# Mutational analysis of a minibinder for nicotine blue oxidoreductase

The target is nicotine blue oxidoreductase from Mycobacteriales, possibly a single domain of the protein.

Target sequence: MSVSGVLLAAGAGARYGQPKVDAEGGRWLRLAVSALHDGGCGDVVVVLGAAVVDVPQPARAVVAERWADGVSASVRAGLLALPATTEYAVLTTVDTPDIGAAAVRRVLAAARSSDSGLARARYGQRPGHPVVIARRHWPQLLEVLSGDEGAGPFLRARDDVIAVDCGDLGSGIDFDER

Starting binder: GDDERSERLERAARERGFVLITARHLERIRDRAAEELAEEGVDPEADDYLSRFMDAHYRYVDEEWARRRAELAQ

Structure prediction before any mutation:
Amino acid sequence: MSVSGVLLAAGAGARYGQPKVDAEGGRWLRLAVSALHDGGCGDVVVVLGAAVVDVPQPARAVVAERWADGVSASVRAGLLALPATTEYAVLTTVDTPDIGAAAVRRVLAAARSSDSGLARARYGQRPGHPVVIARRHWPQLLEVLSGDEGAGPFLRARDDVIAVDCGDLGSGIDFDER
Amino acid sequence: GDDERSERLERAARERGFVLITARHLERIRDRAAEELAEEGVDPEADDYLSRFMDAHYRYVDEEWARRRAELAQ
Repeated sequence: MSVSGVLLAAGAGARYGQPKVDAEGGRWLRLAVSALHDGGCGDVVVVLGAAVVDVPQPARAVVAERWADGVSASVRAGLLALPATTEYAVLTTVDTPDIGAAAVRRVLAAARSSDSGLARARYGQRPGHPVVIARRHWPQLLEVLSGDEGAGPFLRARDDVIAVDCGDLGSGIDFDER
Repeated sequence: GDDERSERLERAARERGFVLITARHLERIRDRAAEELAEEGVDPEADDYLSRFMDAHYRYVDEEWARRRAELAQ
């Protein structure tokens, strides 16, 4: 109830050949919503853009009309749509269908037990999703969101983000090509 | 334009049985939150302005989601 998932699903999937929200007949979307819900998000918001589709229950949808300006528009729309009671946002993407509830649970637990309230998954040396951001950081994040960048620049500028090893749970690689 | 498209998207979602809000509508909610603070005389440079703005914004967002859920039940 105090944790909301924000699923970034607005892209056109140009290199993939179709919007990834439609990948495998919507299977990637269903997997991602399930990962967030089963991983501890009592509330899930799917951010749509290039394709506007039905979202699986219990998720609800936000349309980022300006998705083409860059992923920052999608992150902004997702965060600004969350319930007033949300204390942690869990950001993930439809682009990584092999990342499931176990990764969400692990990164969320790390954020909740940390002083910073900031954690992100690491796959080998590469940072990735999920990303967990405590509510107290949202104003600064919203202020610095720009262009094609999500939360990455905000997190890189800090020295208190917990890097959570998730290499045993999946690749963390965006599936950008078929 | 954008307002008209946003209204069409929201109506179509309601007709299909799920709740949707557009970023355009969220921007209008942010404007309403700013208007509330201005009416209350809150200094935009005050140390607590951003915190108060976010509280107002999310209160309006909660109200809007509740309204849209109620419309689905009708």

All structures and binding changes described here are computational predictions, not laboratory measurements.

## R5Q and Y58F

With R5Q and Y58F, predicted binding is essentially unchanged, and the starting binder remains the parent sequence. Binder position 5, in helix 1, only grazes target E65 as either residue. In helix 3, F58 lacks the tyrosine hydroxyl and loses the hydrogen bond and packing with target L79, but still rests against target L80, L82, A84, R135 and W138. The ring appears to matter more than the hydroxyl.

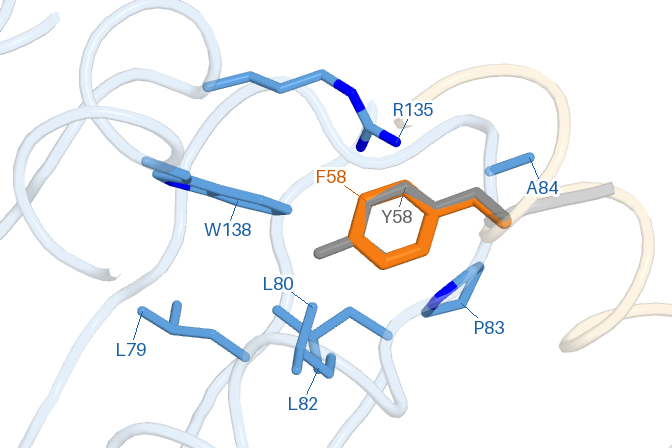
Y58F near target L79, L80, R135 and W138, with the old side chain in gray, the new one in orange and target residues in blue. In every panel, a dashed line is a polar contact in that particular model; the text follows the consensus of the predictions, so the two can differ.

## L20K, R24Y and R69K

This candidate is predicted to impair binding and is dropped. On the binder's strand, K20 still packs against target A61 and V63, but brings a charge to a nonpolar patch, a plausible cost. Binder Y24 keeps its backbone hydrogen bond to target E65 and adds packing there, while binder S6 loses its bond to E65. Binder position 69 has no stable contact before or after.

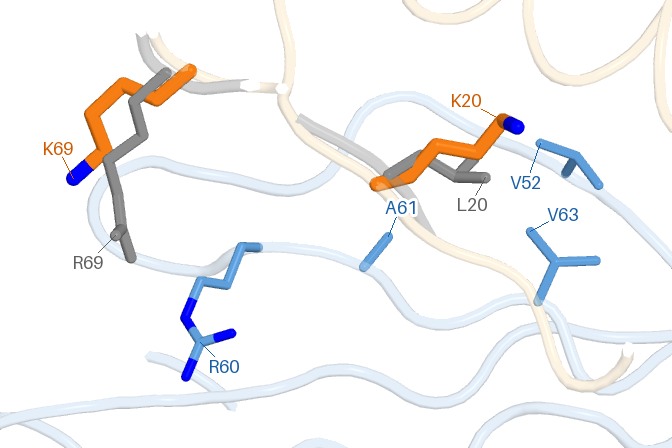
L20K and R69K with target V52, R60, A61 and V63.

## R16Q, I21A and L50V

Predicted binding is much weaker with R16Q, I21A and L50V, so the parent sequence stays. Neutral Q16 gives up the salt bridge from binder helix 1 to target D54. Binder A21 retains the backbone hydrogen bonds to target A61 and V63, and binder V50 still meets target P139, but binder L26 leaves target A77. The lost charge pair or reduced support from the smaller strand residue could be responsible.

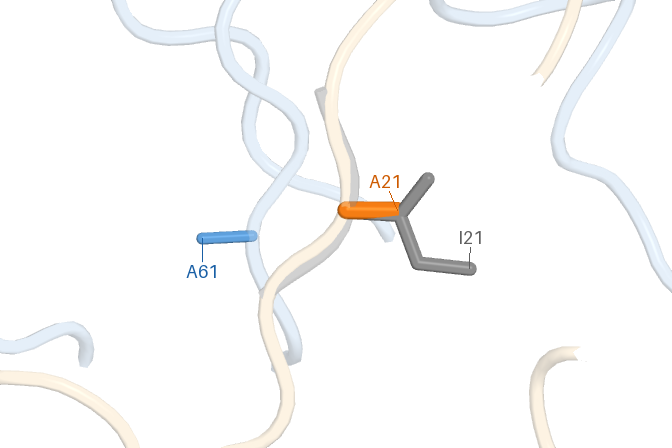
I21A beside target A61.

## S6Y, L20R and R69D

Together, S6Y, L20R and R69D are predicted to impair binding severely and are not kept. Binder Y6 packs against target E65 where serine formed a hydrogen bond. Binder R20 loses target V63 and hardly reaches A61, again suggesting that this patch suits a charged side chain poorly. Binder D69, like the arginine it replaces, finds no steady partner.

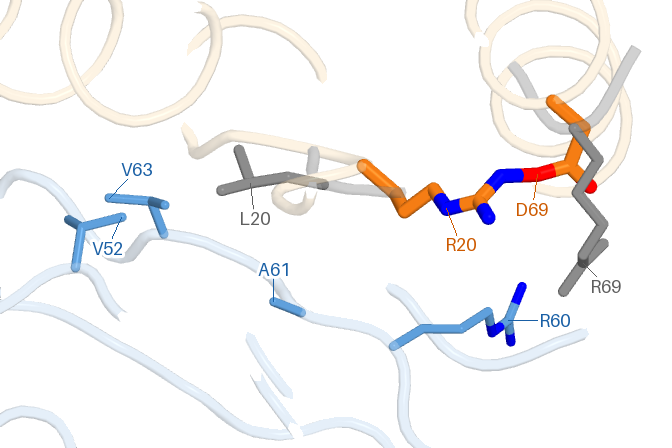
L20R and R69D with target V52, R60, A61 and V63.

## A23N and L50W

The A23N and L50W candidate has weaker predicted binding and is set aside. At the start of binder helix 2, N23 keeps alanine's backbone bonds and adds packing and a backbone-directed hydrogen bond at target E65. However, binder T22 and R24 lose their hold on E65, perhaps displaced by the larger neighbor. Binder W50 retains little contact with target P139. New contacts from binder R5 to target G49 and binder F18 to target V55 do not compensate.

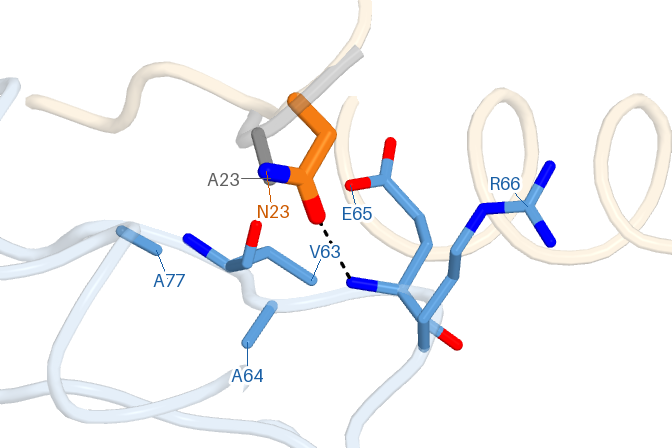
A23N with target V63, A64, E65 and R66.

## L9F and F18M

L9F and F18M leave predicted binding about level, and the parent sequence is retained. Binder F9 keeps target V52 and V63 and also reaches E65. In the binder's loop, M18 keeps target D54 and A61 and adds V53, while binder T22 gains packing on target V63. Both mutations preserve hydrophobic character, which may explain why they are tolerated.

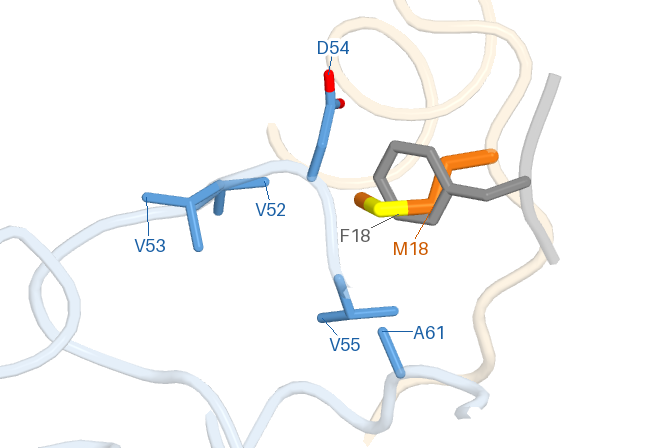
F18M with target V53, D54, V55 and A61.

## L20V, Y58K and R69K

Predicted binding falls sharply with L20V, Y58K and R69K, and the candidate is discarded. The complex is too uncertain for new contacts to be assigned. In the parent sequence, L20 covers target A61 and V63, and Y58 sits among target L79, L80, L82 and W138. Shortening the leucine and replacing the ring with a flexible, charged chain could each undermine that packing.

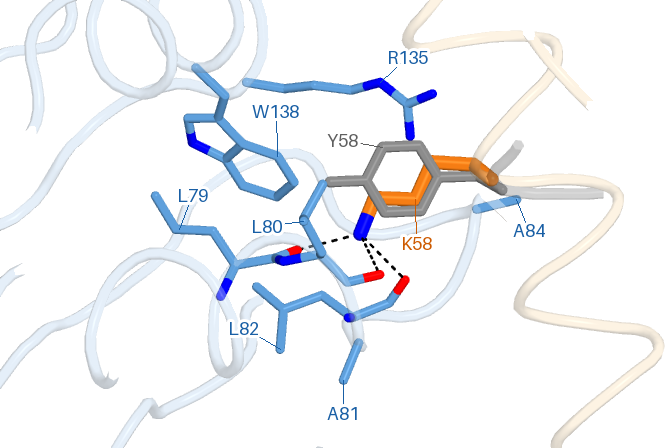
Y58K with target L79, L80, L82, R135 and W138.

## F18Y and L20I

Although chemically conservative, F18Y and L20I make predicted binding much weaker and are not adopted. Binder Y18 hydrogen-bonds to the backbone of target V53 and still packs on D54, but trades A61 for V55. Binder I20 keeps target A61 and V63, and binder T22 gains V63. These contacts do not explain so large a loss, though the added hydroxyl or isoleucine's branching near the backbone may fit poorly.

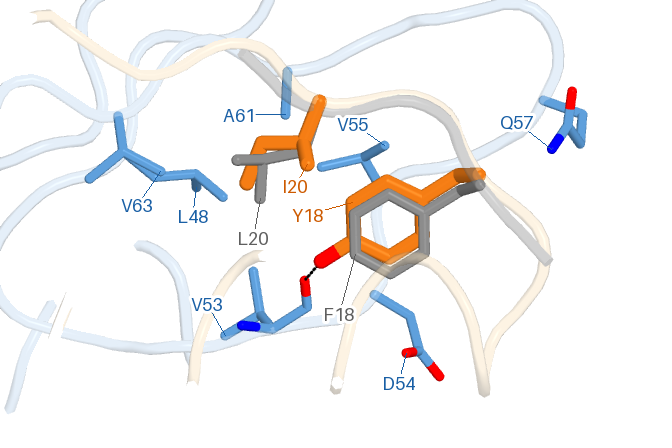
F18Y and L20I with target V53, D54, V55, A61 and V63.

## G17F and V61I

G17F and V61I are predicted to impair binding greatly, leaving the parent sequence in place. No reliable binding arrangement emerges. In the parent, loop residue G17 lightly brushes target Q57, and binder V61 packs against target A81. Glycine may permit a turn that phenylalanine cannot make, or isoleucine may crowd the helix 3 contact.

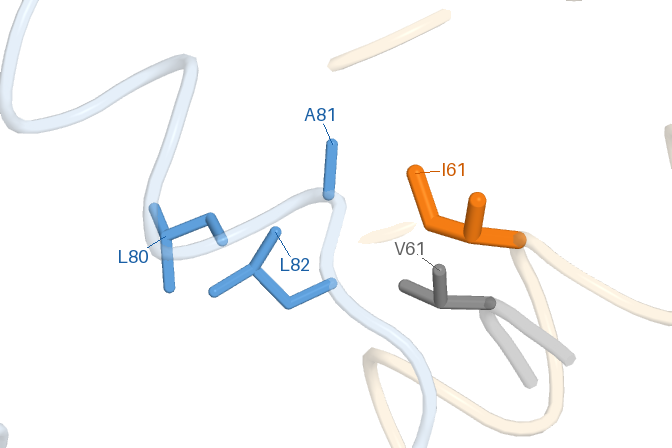
V61I, superimposed on the parent's pose, with target L80, A81 and L82.

## V19H and W65E

With V19H and W65E, predicted binding is far weaker, and neither mutation is kept. Binder H19 preserves the backbone bond to target A61 and adds packing on R60. Binder E65 forms a salt bridge with target R60, but forfeits tryptophan's packing on R60 and V62 and its hydrogen bond to the A81 backbone. Elsewhere, binder A23 loses its backbone bond to target V63, binder T22 leaves target E65, and binder D2 nears that like-charged residue. A charge pair seems a poor substitute for the indole ring.

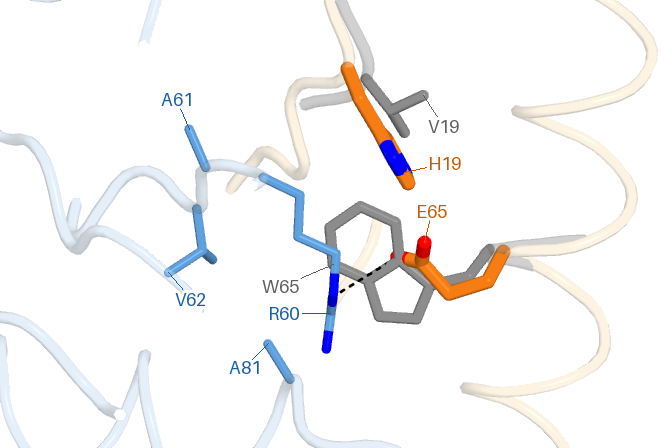
W65E and V19H with target R60, A61, V62 and A81.

## R5I, R30D and R69M

R5I, R30D and R69M have no clear effect on predicted binding and are not carried forward. In binder helix 2, D30 removes a positive charge close to target R76, but also loses most of arginine's packing on target L80. The two effects may cancel. Binder I5 and M69 make no persistent contacts, replacing residues that made little or none.

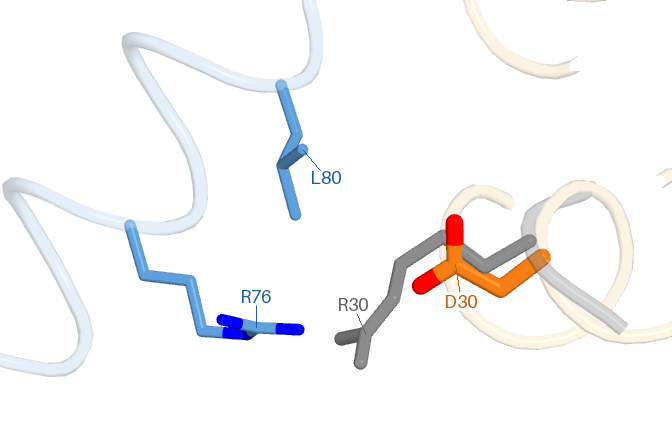
R30D with target R76 and L80.

## F18H, T22E and D62H

This combination makes predicted binding much weaker and is rejected. Its placement on the target is uncertain, so only the parent's contacts offer clues. F18H puts a more polar ring where the binder packs on target D54 and A61. T22E replaces a hydrogen-bond partner of target E65 with a potentially repulsive acid. D62H alters the residue that bonds to the backbone of target A84. Any of these could contribute.

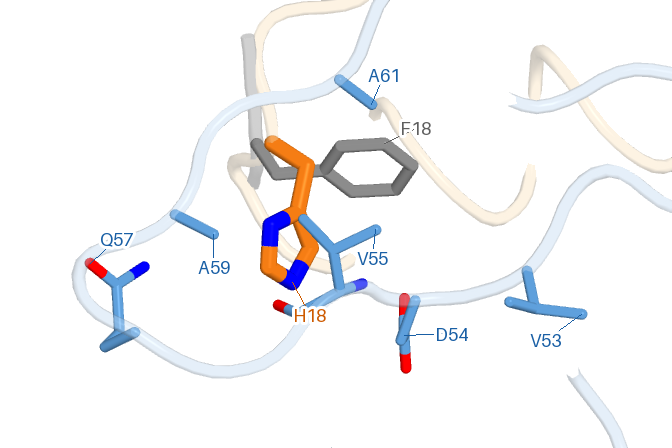
F18H with target V53, D54, V55 and A61.

## A23S, L50A and F53L

Predicted binding is stronger with A23S, L50A and F53L, and this candidate becomes the parent sequence. Binder S23 keeps the backbone pairing with target V63, and its small hydroxyl side chain bonds to the backbones of V63 and E65. Binder A50 still touches target P139, while binder position 53 remains without a steady contact.

Salt bridges appear from binder E27 to target R76 and from binder D55 to target R135, and binder M54 gains packing on R135. Smaller side chains may let the helices settle differently, although no mutation can be credited alone. The gain comes despite lost contacts from binder L9, T22 and L26 to target V52, E65 (the hydrogen bond) and A77, respectively.

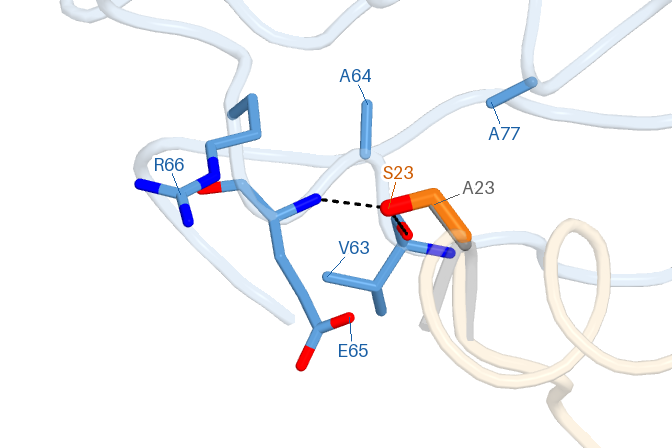
A23S with target V63, A64, E65 and R66.

## R5N and R24F

Predicted binding holds steady with R5N and R24F, so the new parent sequence stands. Binder N5 only skims target E65, as arginine does. Binder F24 keeps the hydrogen bond to E65, which comes from its backbone and therefore needs no particular side chain. Binder L26 regains target A77 without evident benefit.

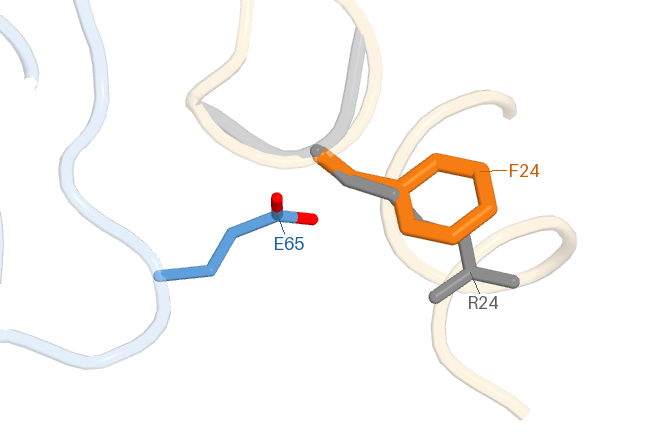
R24F beside target E65.

## I21Q and L26A

I21Q and L26A are predicted to impair binding strongly and are dropped. Binder Q21 maintains the backbone bonds to target A61 and V63, but alanine at binder position 26 loses target A81 and scarcely reaches L80. Reduced hydrophobic cover of the target helix is a plausible cause. Both candidates lacking I21 fare poorly with these bonds intact, so its side chain may also provide support.

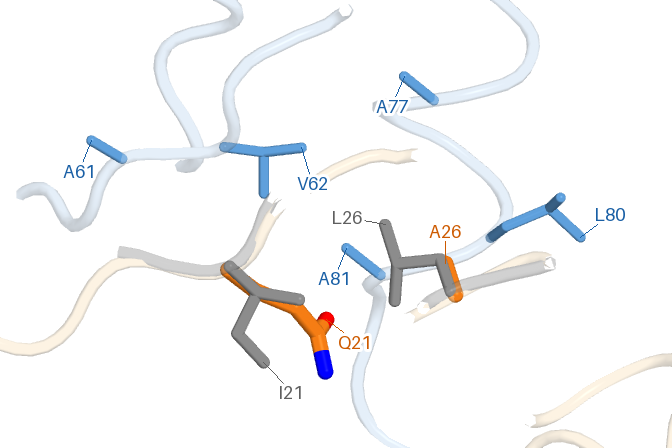
I21Q and L26A with target A61, V62, L80 and A81.

## E27R, Y58T and V61E

Much weaker predicted binding follows E27R, Y58T and V61E, and the parent sequence is unchanged. The model gives no dependable complex. E27R puts a like charge in place of the salt-bridge partner of target R76, Y58T removes the ring lying against target L80 and W138, and V61E brings an acid to the nonpolar contact with target A81. All three look unfavorable, but their effects cannot be separated.

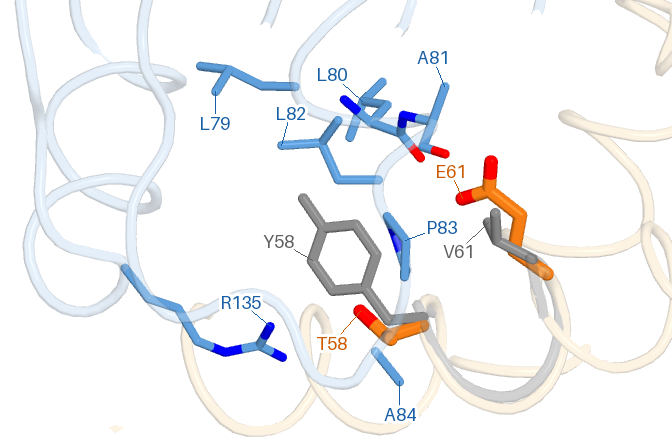
Y58T and V61E, superimposed on the parent's pose, with target L79, L80, A81 and R135.

## V19L and R24H

V19L and R24H are predicted to improve binding, and both enter the parent sequence. In the current parent, binder V19 has only marginal contact with target A61. L19 restores the backbone hydrogen bond there and packs against target R60, whose long side chain offers nonpolar surface. Binder H24 keeps the backbone bond to target E65, while binder W65 loses target V62. The contacts point toward L19 as the source of the gain, though it is not tested alone.

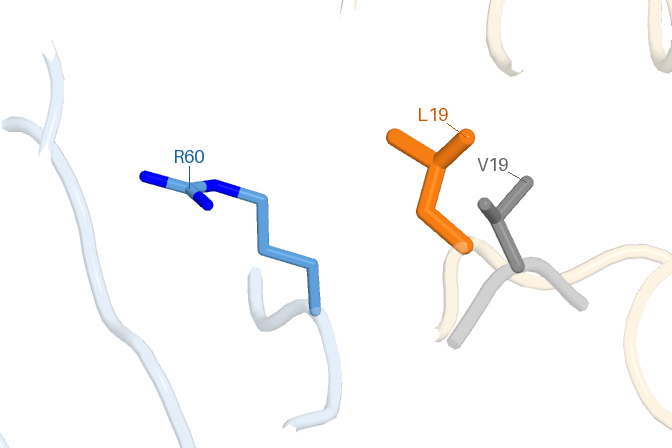
V19L beside target R60.

## D2E, L9R and M54L

D2E, L9R and M54L make no appreciable difference to predicted binding and are not retained. Binder E2 loses a faint contact with target E65, and binder R9 packs on target V63 where leucine met V52. Binder L54 keeps target W138 and P139 and exchanges R135 for L142, while binder A50 leaves P139. These shifts appear to be roughly equivalent trades.

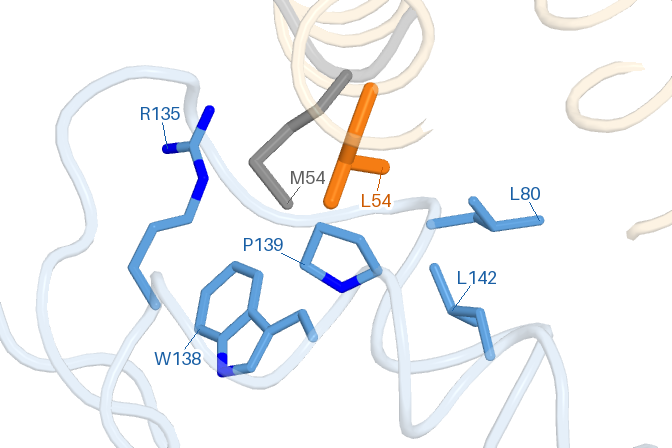
M54L with target R135, W138, P139 and L142.

## The resulting design

The best design carries V19L, A23S, R24H, L50A and F53L. Its modelled interface is confident, and its predicted binding is much stronger than that of the starting binder.

Best sequence: GDDERSERLERAARERGFLLITSHHLERIRDRAAEELAEEGVDPEADDYASRLMDAHYRYVDEEWARRRAELAQ

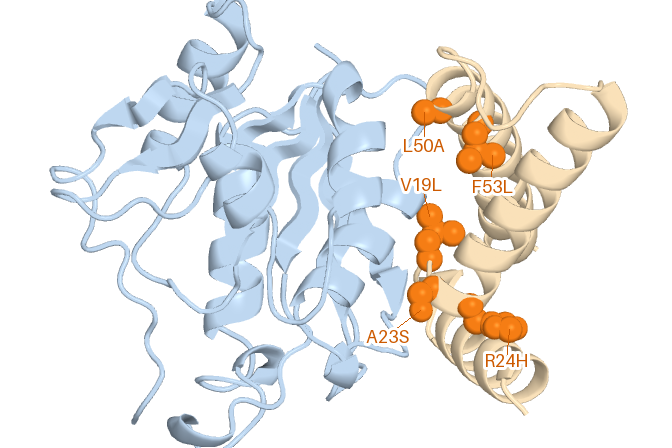
The whole complex, with the target in pale blue, the binder in pale orange and side chains that differ from the start as orange spheres.

## What the predictions favor

The predictions favor backbone pairing of binder positions 19, 21 and 23 with target A61 and V63, supported by hydrophobic side chains: L19 against target R60, L20 over target A61 and V63, isoleucine at 21, and phenylalanine or methionine at 18. Every candidate replacing L20, even with isoleucine, has weaker predicted binding, although each carries other mutations. Small, polar serine suits binder position 23.

Around target L80 and A81, the favored binder residues are L26, V61, an aromatic ring at 58 and W65, which also covers target R60. Alanine suffices at binder position 50, and methionine or leucine at 54 covers target W138 and P139. The best design also pairs binder R16 with target D54 and binder E27 with target R76. Binder positions 5 and 24 accept varied side chains.

The predictions argue against charges at binder positions 20, 58, 61 and 65, shrinking I21 or L26, and bulk at 17 or 50, with the caveat that these mutations appear only in combination. Added hydrogen bonds or salt bridges do not reliably improve predicted binding when existing packing is lost.